# A helical minibinder against a hydrophobic patch on an SRPBCC protein

The target was an SRPBCC family protein from Solirubrobacterales, and the sequence used may cover just one domain of it. The site was a largely hydrophobic surface, where helical segments and a neighboring loop presented leucine, valine, alanine and proline side chains.

Target sequence: MSPPPTVSTTVTATAPVPRTTLFDRFIPIALPDILTGWGPIPAVTTTADQTGPWDQPGSSRTVHLADGSTARERVTECRTPTYFAYVVTDFTNPVKHLAREGRGQWWFDEAGPDATHIRWTYTFEARSRAARLLLAPVVHTAWQRFMRVGLARLVDQDPAR

Starting binder: RPPPLRFDIRNMTFDELLELVERYEEEREAAEHHHGDGGPEAAEVIAEAQAATLERLFFNSNR

This is the structural model for those sequences.
């Protein structure tokens, strides 16, 4: 059996913040503060129905987007302060026709005593090889830019928050 | 060269669009194994389907 077809993109940044401080800010962050949209990709407006702490695998929540769509997000792994992974399912927007799920992975590496290198990869698991072909331009253009905006906002967040 | 296959791609359901892309991807892959003579027509259909997909995602973001 072949592995399912996927399409991924990765964005990176360096934050002038120690790794533990950044990770502790990242975990409780309100998604609307960082996921503000790009082009056709809507902003996150709120989250709801969170079932547990966001540093605990198995915790899940509903993500609401500005276009009225939703998806369900679930933590799959959290290794404080170096790694965070999650899965997104139950899309209600048109991406539901093309992808079964999305998977996110965040790595946080020290880049000096007061700096952190961040790597964020997002992978869509496509419903078919044809769906991967249709997803790929969106992922490598609009979705990646949406991620770059979000990552830039995470880096620029006021540490007092 | 022959005109592209004429489909009303913008009005297809996603199921229909995926079936179309699967057919033309199979044709494109077969053409690559036989020196690519069928490839440009299939590539044009796939590119039109990709553009229509981008427009549908963009159109829905306006709600």
């Amino acid at each position: 059996m072949s592995p399912p077809p996927t399409v991924s993109t990765t964005v990176t940044a360096t934050a002038p913040v120690p790794r533990t401080t950044l990770f502790d800010r990242f975990i409780p962050i309100a998604l609307p503060d960082i996921l503000t949209g790009w082009g056709p990709i809507p902003a996150v407006t709120t989250t709801a129905d969170q079932t547990g702490p966001w540093d605990q695998p198995g915790s899940s929540r509903t993500v609401h987007l500005a276009d009225g769509s939703t998806a369900r997000e679930r933590v799959t792994e959290c290794r404080t302060p170096t790694y965070f992974a999650y899965v997104v399912t139950d899309f209600t927007n048109p991406v539901k026709h093309l992808a079964r799920e999305g998977r996110g992975q965040w790595w946080f590496d020290e880049a000096g005593p007061d700096a952190t290198h961040i790597r964020w990869t997002y992978t869509f698991e496509a419903r078919s090889r044809a769906a991967r072909l249709l997803l790929a331009p969106v992922v490598h253009t609009a979705w990646q830019r949406f991620m770059r905006v979000g990552l830039a906002r995470l880096v620029d967040q006021d540490p007092a928050r | 060269r022959p005109p592209p296959l004429r489909f009303d791609i913008r009005n297809m359901t996603f199921d229909e669009l995926l079936e179309l892309v699967e057919r033309y991807e199979e044709e494109r892959e077969a053409a690559e194994h036989h020196h690519g003579d069928g490839g440009p027509e299939a590539a044009e259909v796939i590119a039109e389907a990709q553009a229509a997909t981008l427009e549908r995602l963009f159109f829905n973001s306006n709600r």

All structures and effects described here came from a structural model, so they are plausible predictions that no experiment has checked.

The binder met the site with two helices. On helix 1, F14 lay against target P94, H97 and L98, while L17, L18, V21, E22 and E25 covered the target's stretch from A130 to L134. On helix 2, Q50 made a hydrogen bond to the backbone of target L133, T53 touched L134, and L54, L57 and F58 extended the interface toward target V138, P94 and P40. A script chose the mutations and applied each set to the current lead, meaning the best design up to that point.

## Helix 1 over target L133 and L134

The first design, L17->T + V21->A, was computed to be unfavorable relative to the starting binder. Binder L17 had rested on target L134, and V21 had spanned A130, L133 and L134. The variant could not be placed reliably, so its own contacts were unknown. Both mutations removed hydrocarbon near the same target leucine, which may have left it poorly covered.

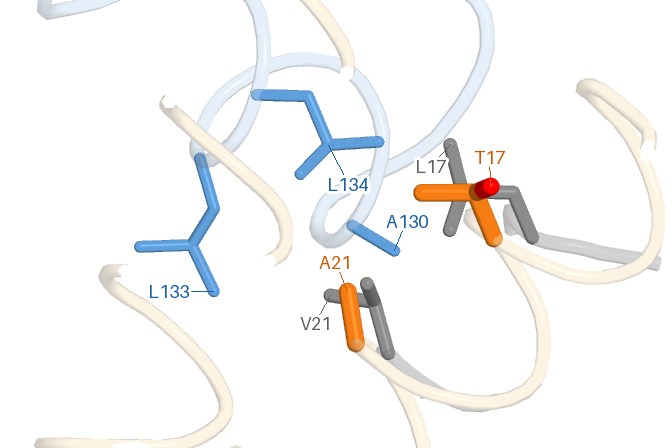
Binder V21->A and L17->T beside target A130, L133 and L134, with old side chains in gray, new ones in orange and target residues in blue. The close-ups each come from a single predicted structure, whose polar contacts are dashed; only those that persist from model to model count as bonds in the text.

With L17->D + V21->N + E25->F + Q50->F, the modelled interaction got much weaker. Charged or polar groups replaced the aliphatic side chains facing target L134, and rings replaced binder E25, which had leaned on L133, and Q50, which had touched L134 and P137. Phenylalanine also cannot reproduce the glutamine's hydrogen bond to the L133 backbone. No dependable pose emerged, and any of these mutations could have contributed.

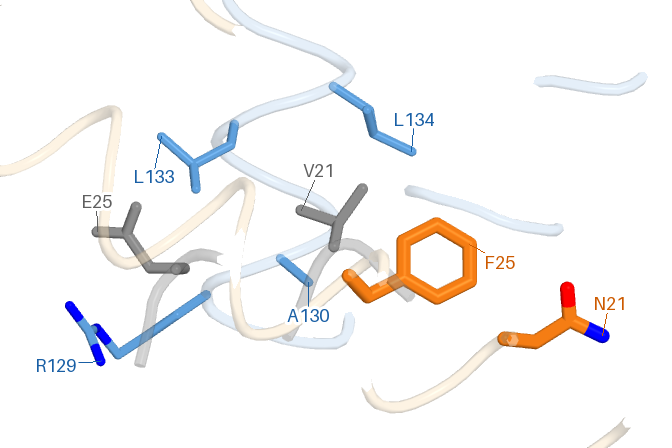
Binder V21->N and E25->F, overlaid on the earlier pose near target R129, A130, L133 and L134.

Next, L18->R + A49->Y + F58->Y + R63->E weakened the modelled interaction. Binder L18 had sat among target L98, A130, A131 and L134, and F58 against P40, whereas A49 and R63 had only grazed the target. A charged arginine in the nonpolar surroundings of position 18 was a reasonable suspect, although with four mutations and an uncertain pose it could not be singled out.

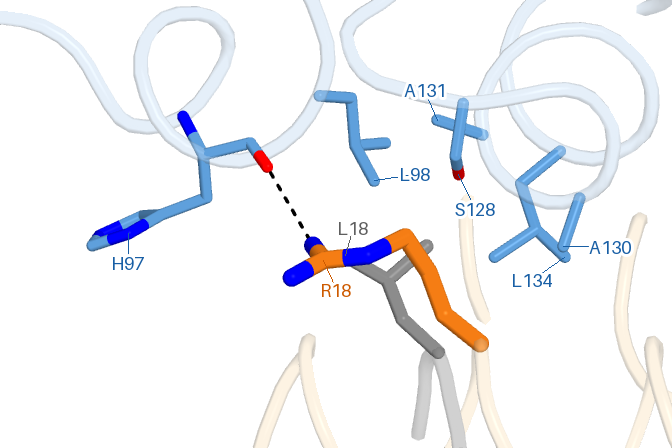
Binder L18->R among target H97, L98, S128, A130, A131 and L134.

The design F14->M + L18->F + E22->R + R63->Q was computed to be strongly unfavorable. It removed the binder's ring from target P94, H97 and L98, introduced a bulkier side chain at position 18, and reversed the charge next to target A130. The model found no convincing placement. Methionine and phenylalanine are both hydrophobic, so if they were responsible, the problem was probably shape.

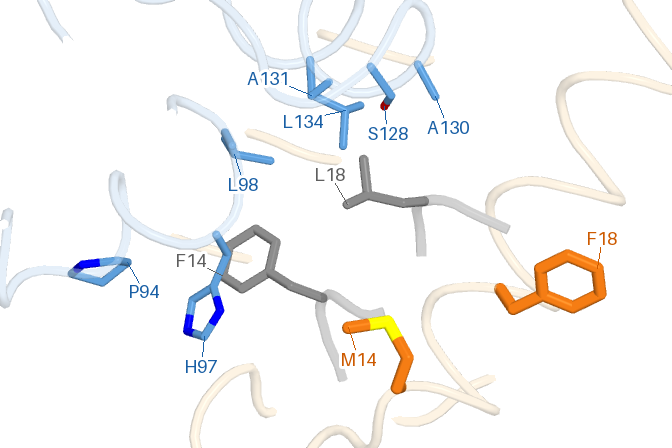
Binder L18->F and F14->M, superimposed on the earlier pose with target P94, H97, L98, S128, A130, A131 and L134.

## The surfaces around target P94 and A130

F14->Y + E25->D + L57->Q + S61->G made the modelled interaction far weaker. Binder F14 and L57 had both contacted target P94, with L57 also reaching V138, and each now carried a polar group that could be costly to bury. Aspartate shortened the side chain facing target L133, and glycine may have loosened the end of helix 2. The pose was too uncertain to distinguish these explanations.

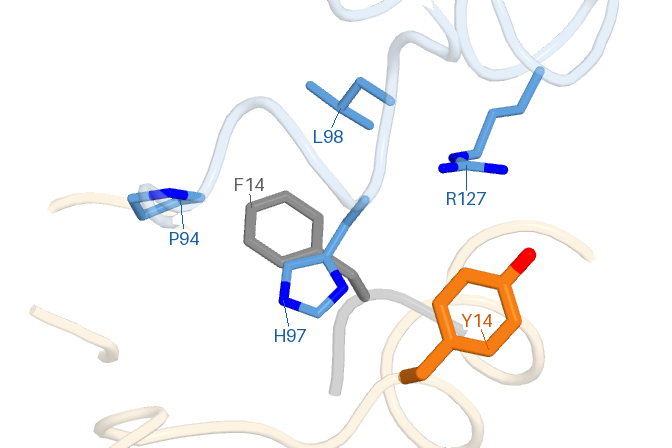
Binder F14->Y, laid onto the earlier pose beside target P94, H97, L98 and R127.

The pair L17->S + E22->I was computed to be highly unfavorable. Binder L17 had contacted target L134 and E22 had contacted A130, but no trustworthy contacts could be assigned to their replacements. Threonine, aspartate and serine at position 17 had now all appeared in poorer designs. That suggested a need for a sizable nonpolar side chain there, although none had been tested alone.

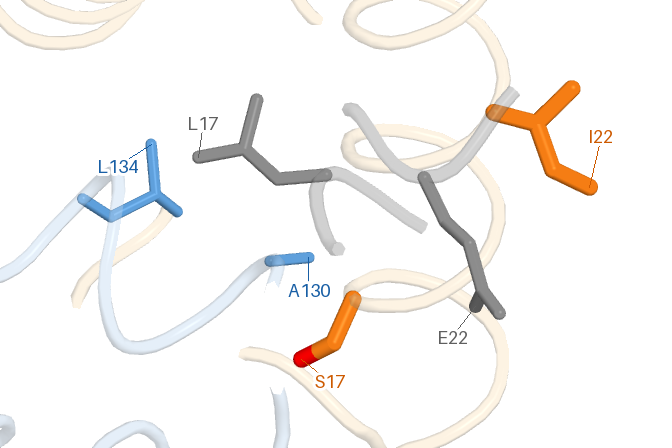
Binder E22->I and L17->S on the earlier pose, with target A130 and L134.

## The rim along target L134 and V138

With I9->L + A49->I, the modelled interaction got stronger, and this design replaced the starting binder as the current lead. Binder position 9, in a loop, had no persistent target contact before or after, and I49 merely brushed target L134, as alanine had. Binder Q50 even lost its contact with L134, and L57 its contact with V138. The contacts therefore did not explain the gain.

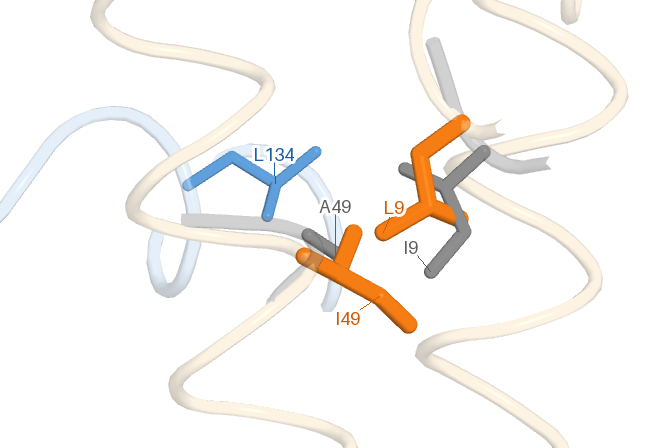
Binder A49->I and I9->L, shown with target L134.

On that background, V21->A + L54->K was computed to be favorable, and both mutations were carried forward. Binder A21 kept target L134 but gave up A130 and L133, while K54 still lay against V138, presumably through the hydrocarbon part of its side chain. Elsewhere, binder I46 gained target L133, Q50 regained L134, and F58 gained V95. A smaller residue at 21 may have let helix 2 settle closer, though the two mutations were not separated. The same alanine had appeared in the unfavorable first design, which cast more suspicion on L17->T, with the caveat that the backgrounds differed.

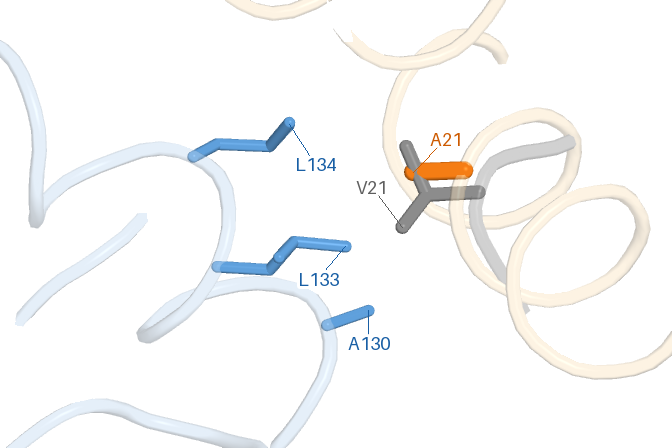
Binder V21->A facing target A130, L133 and L134.

L18->I + E19->A left the modelled interaction about unchanged, so the current lead stayed. Binder I18 retained target L98 without leucine's packing against A130, A131 and L134, and position 19 had no regular contact in either form. Evidently a residue of the same size and character could serve at 18 with a narrower footprint.

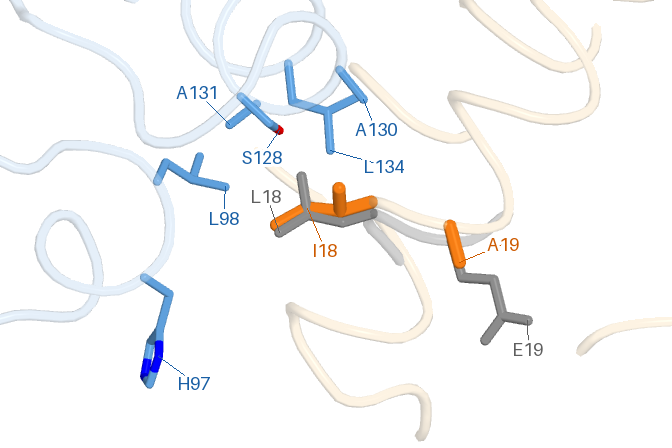
Binder L18->I and E19->A, with target H97, L98, S128, A130, A131 and L134.

The design H34->R + K54->T was computed to be roughly neutral and was not kept. Binder position 34 remained out of contact, and T54 met target V138 as lysine had. Binder F58 lost a contact with target W143 at no evident net cost. Leucine, lysine and threonine had now all reached V138, suggesting that position 54 needed to supply only a little nonpolar surface.

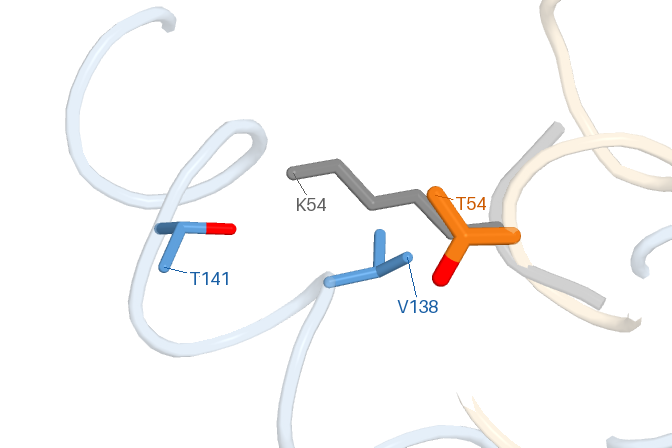
Binder K54->T next to target V138 and T141.

## Around target L98 and the P40 loop

The modelled interaction became much weaker with L18->R + R56->E. Binder L18 had occupied the space among target L98, A130, A131 and L134, while R56 had only skimmed P94. As with the earlier arginine at 18, the binder could not be positioned with confidence. Burying a charge in that hydrophobic space seemed the likelier cause, although the charge reversal at 56 could also have mattered.

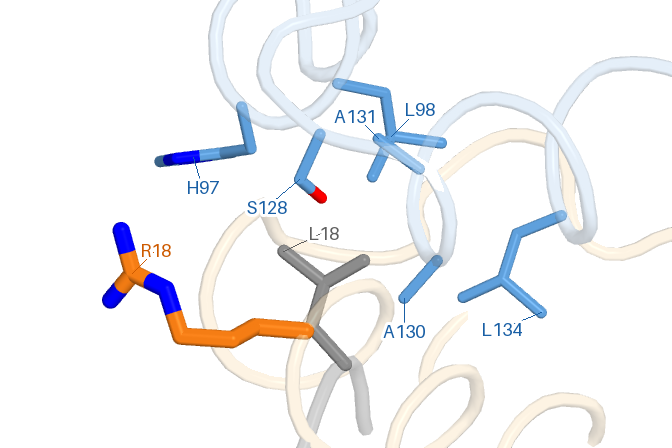
Binder L18->R, overlaid on the earlier pose among target H97, L98, S128, A130, A131 and L134.

L18->A + L57->I + F58->H + F59->L was computed to be very unfavorable. In the current lead, binder L57 contacted target P94, V95 and L98, and F58 spread across P40, I41, V95, V138 and W143, whereas F59 had no lasting contact. The variant, which gave no reliable pose, cut back the side chain at 18, moved the branch point at 57 and made the ring at 58 smaller and more polar. It probably disturbed several parts of the hydrophobic interface together.

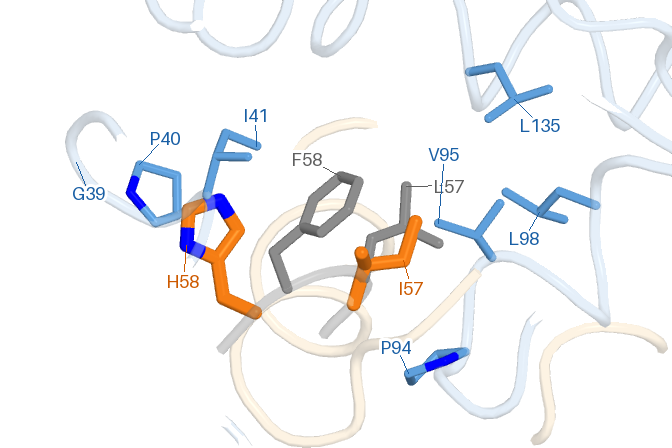
Binder F58->H and L57->I, placed on the earlier pose with target G39, P40, I41, P94, V95, L98 and L135.

After L18->T + E25->F, the modelled interaction was far weaker. Binder T18 made only glancing contact with target L98, S128, A130, A131 and L134, while F25 rested on L133 as glutamate had. The visible loss was thus at 18. Threonine branches like the tolerated isoleucine but is smaller and polar, which may be why it failed to hold L98. A penalty from F25 could not be excluded.

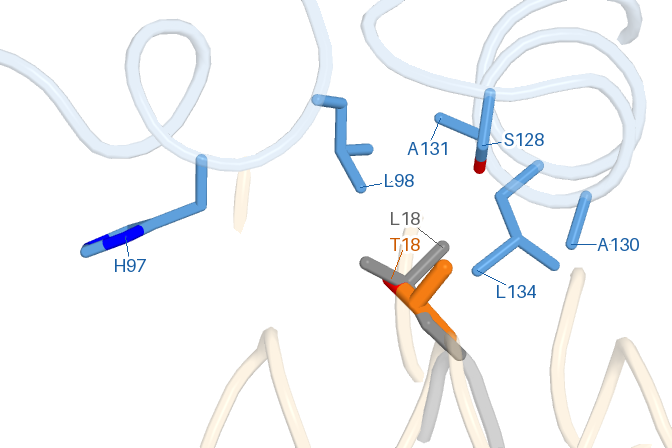
Binder L18->T beside target H97, L98, S128, A130, A131 and L134.

## Helix 2 along target V138, and its helix 1 neighbors

E32->A + K54->T made essentially no difference to the modelled interaction, and the current lead was retained. Binder position 32 had no stable contact before or after, and T54 again lay on target V138. Binder F58 lost V95 and W143, which suggested that these particular contacts were dispensable.

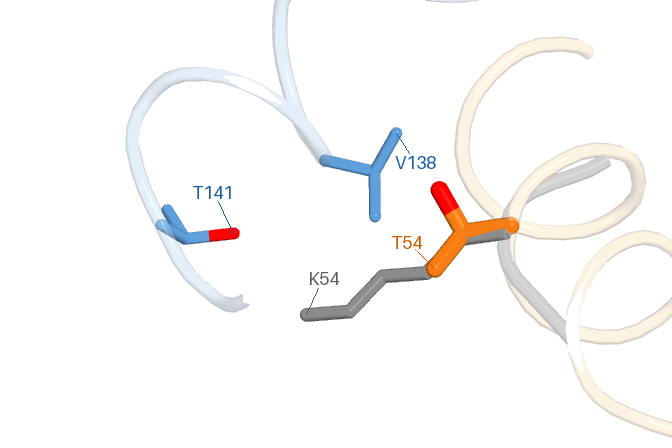
Binder K54->T, drawn with target V138 and T141.

The combination F14->I + I49->F + K54->H + L57->I was computed to be strongly unfavorable. In the current lead, binder F14 lay on target P94 and H97, I49 on L134, K54 on V138, and L57 on P94, V95 and L98. The new contacts could not be established. Every design that replaced F14 or L57 had fared much worse, hinting that the surface around target P94 was selective for shape, although the new rings at 49 and 54 might also have crowded the interface.

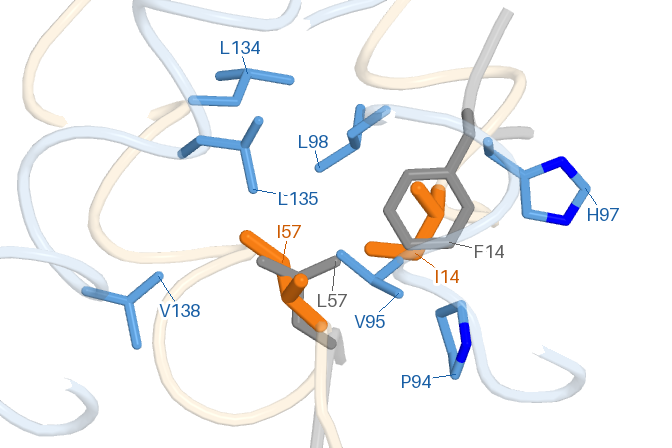
Binder L57->I and F14->I near target P94, V95, H97, L98, L134, L135 and V138.

With L18->I + A47->R + K54->T + R56->K, the modelled interaction got stronger, and the design became the current lead. Binder I18 kept target L98 and T54 kept V138, while neither R47 nor K56 touched the target consistently. Binder F58 gained A142 and lost V95 and W143. Both I18 and T54 had previously appeared in neutral designs, so the gain may have come from pairing them or from the mutations at 47 and 56. The contacts did not settle which.

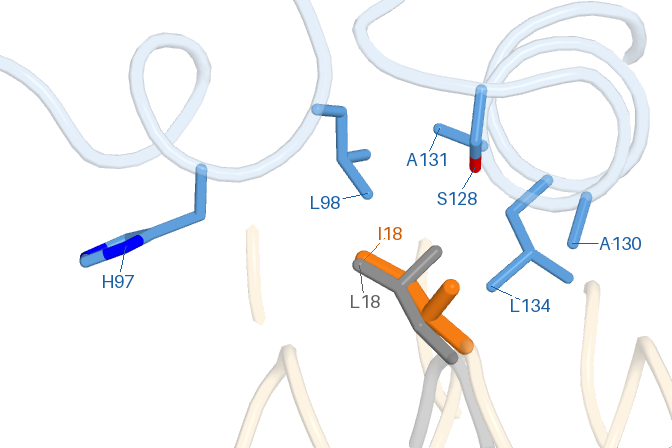
Binder L18->I amid target H97, L98, S128, A130, A131 and L134.

## The interface as a whole

That last design was the best overall, with a confidently modelled interface and a predicted interaction far stronger than at the start. Relative to the starting binder, it carried I9->L + L18->I + V21->A + A47->R + A49->I + L54->T + R56->K.

Final binder: RPPPLRFDLRNMTFDELIELAERYEEEREAAEHHHGDGGPEAAEVIREIQAATTEKLFFNSNR

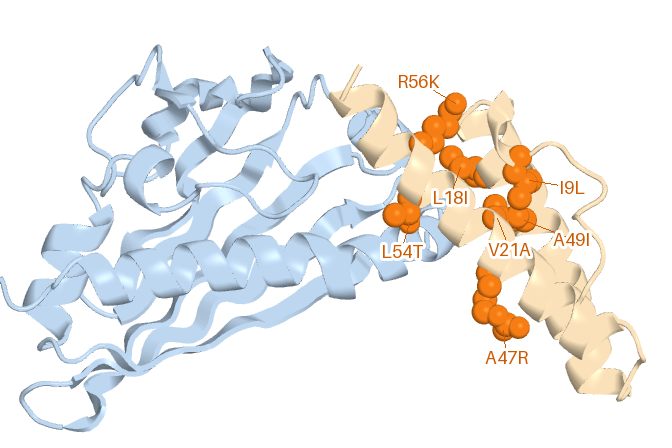
The final complex, with the target in pale blue, the binder in pale orange and side chains that differ from the start as orange spheres.

The predictions favored a binder that covered this patch with closely fitted nonpolar side chains. Binder F14 lay over target P94, H97 and L98, with L57 alongside on P94 and L98, and F58 bridged P40 and I41 to V138 and A142. Position 18 was best served by leucine or isoleucine against target L98. Around target L133 and L134, the favored arrangement kept binder L17 and combined a small A21 with E25, I46, I49 and T53, while Q50 supplied the hydrogen bond to the L133 backbone. Position 54 was more permissive, accepting leucine, lysine or threonine against target V138.

The predictions went against designs with a small polar or charged residue at binder position 17, with arginine, phenylalanine, alanine or threonine at 18, or with replacements for F14, E25, Q50, L57 or F58, even conservative ones. Because mutations always came in groups, these preferences remained inferences, and the best supported was for a medium-sized aliphatic side chain at position 18.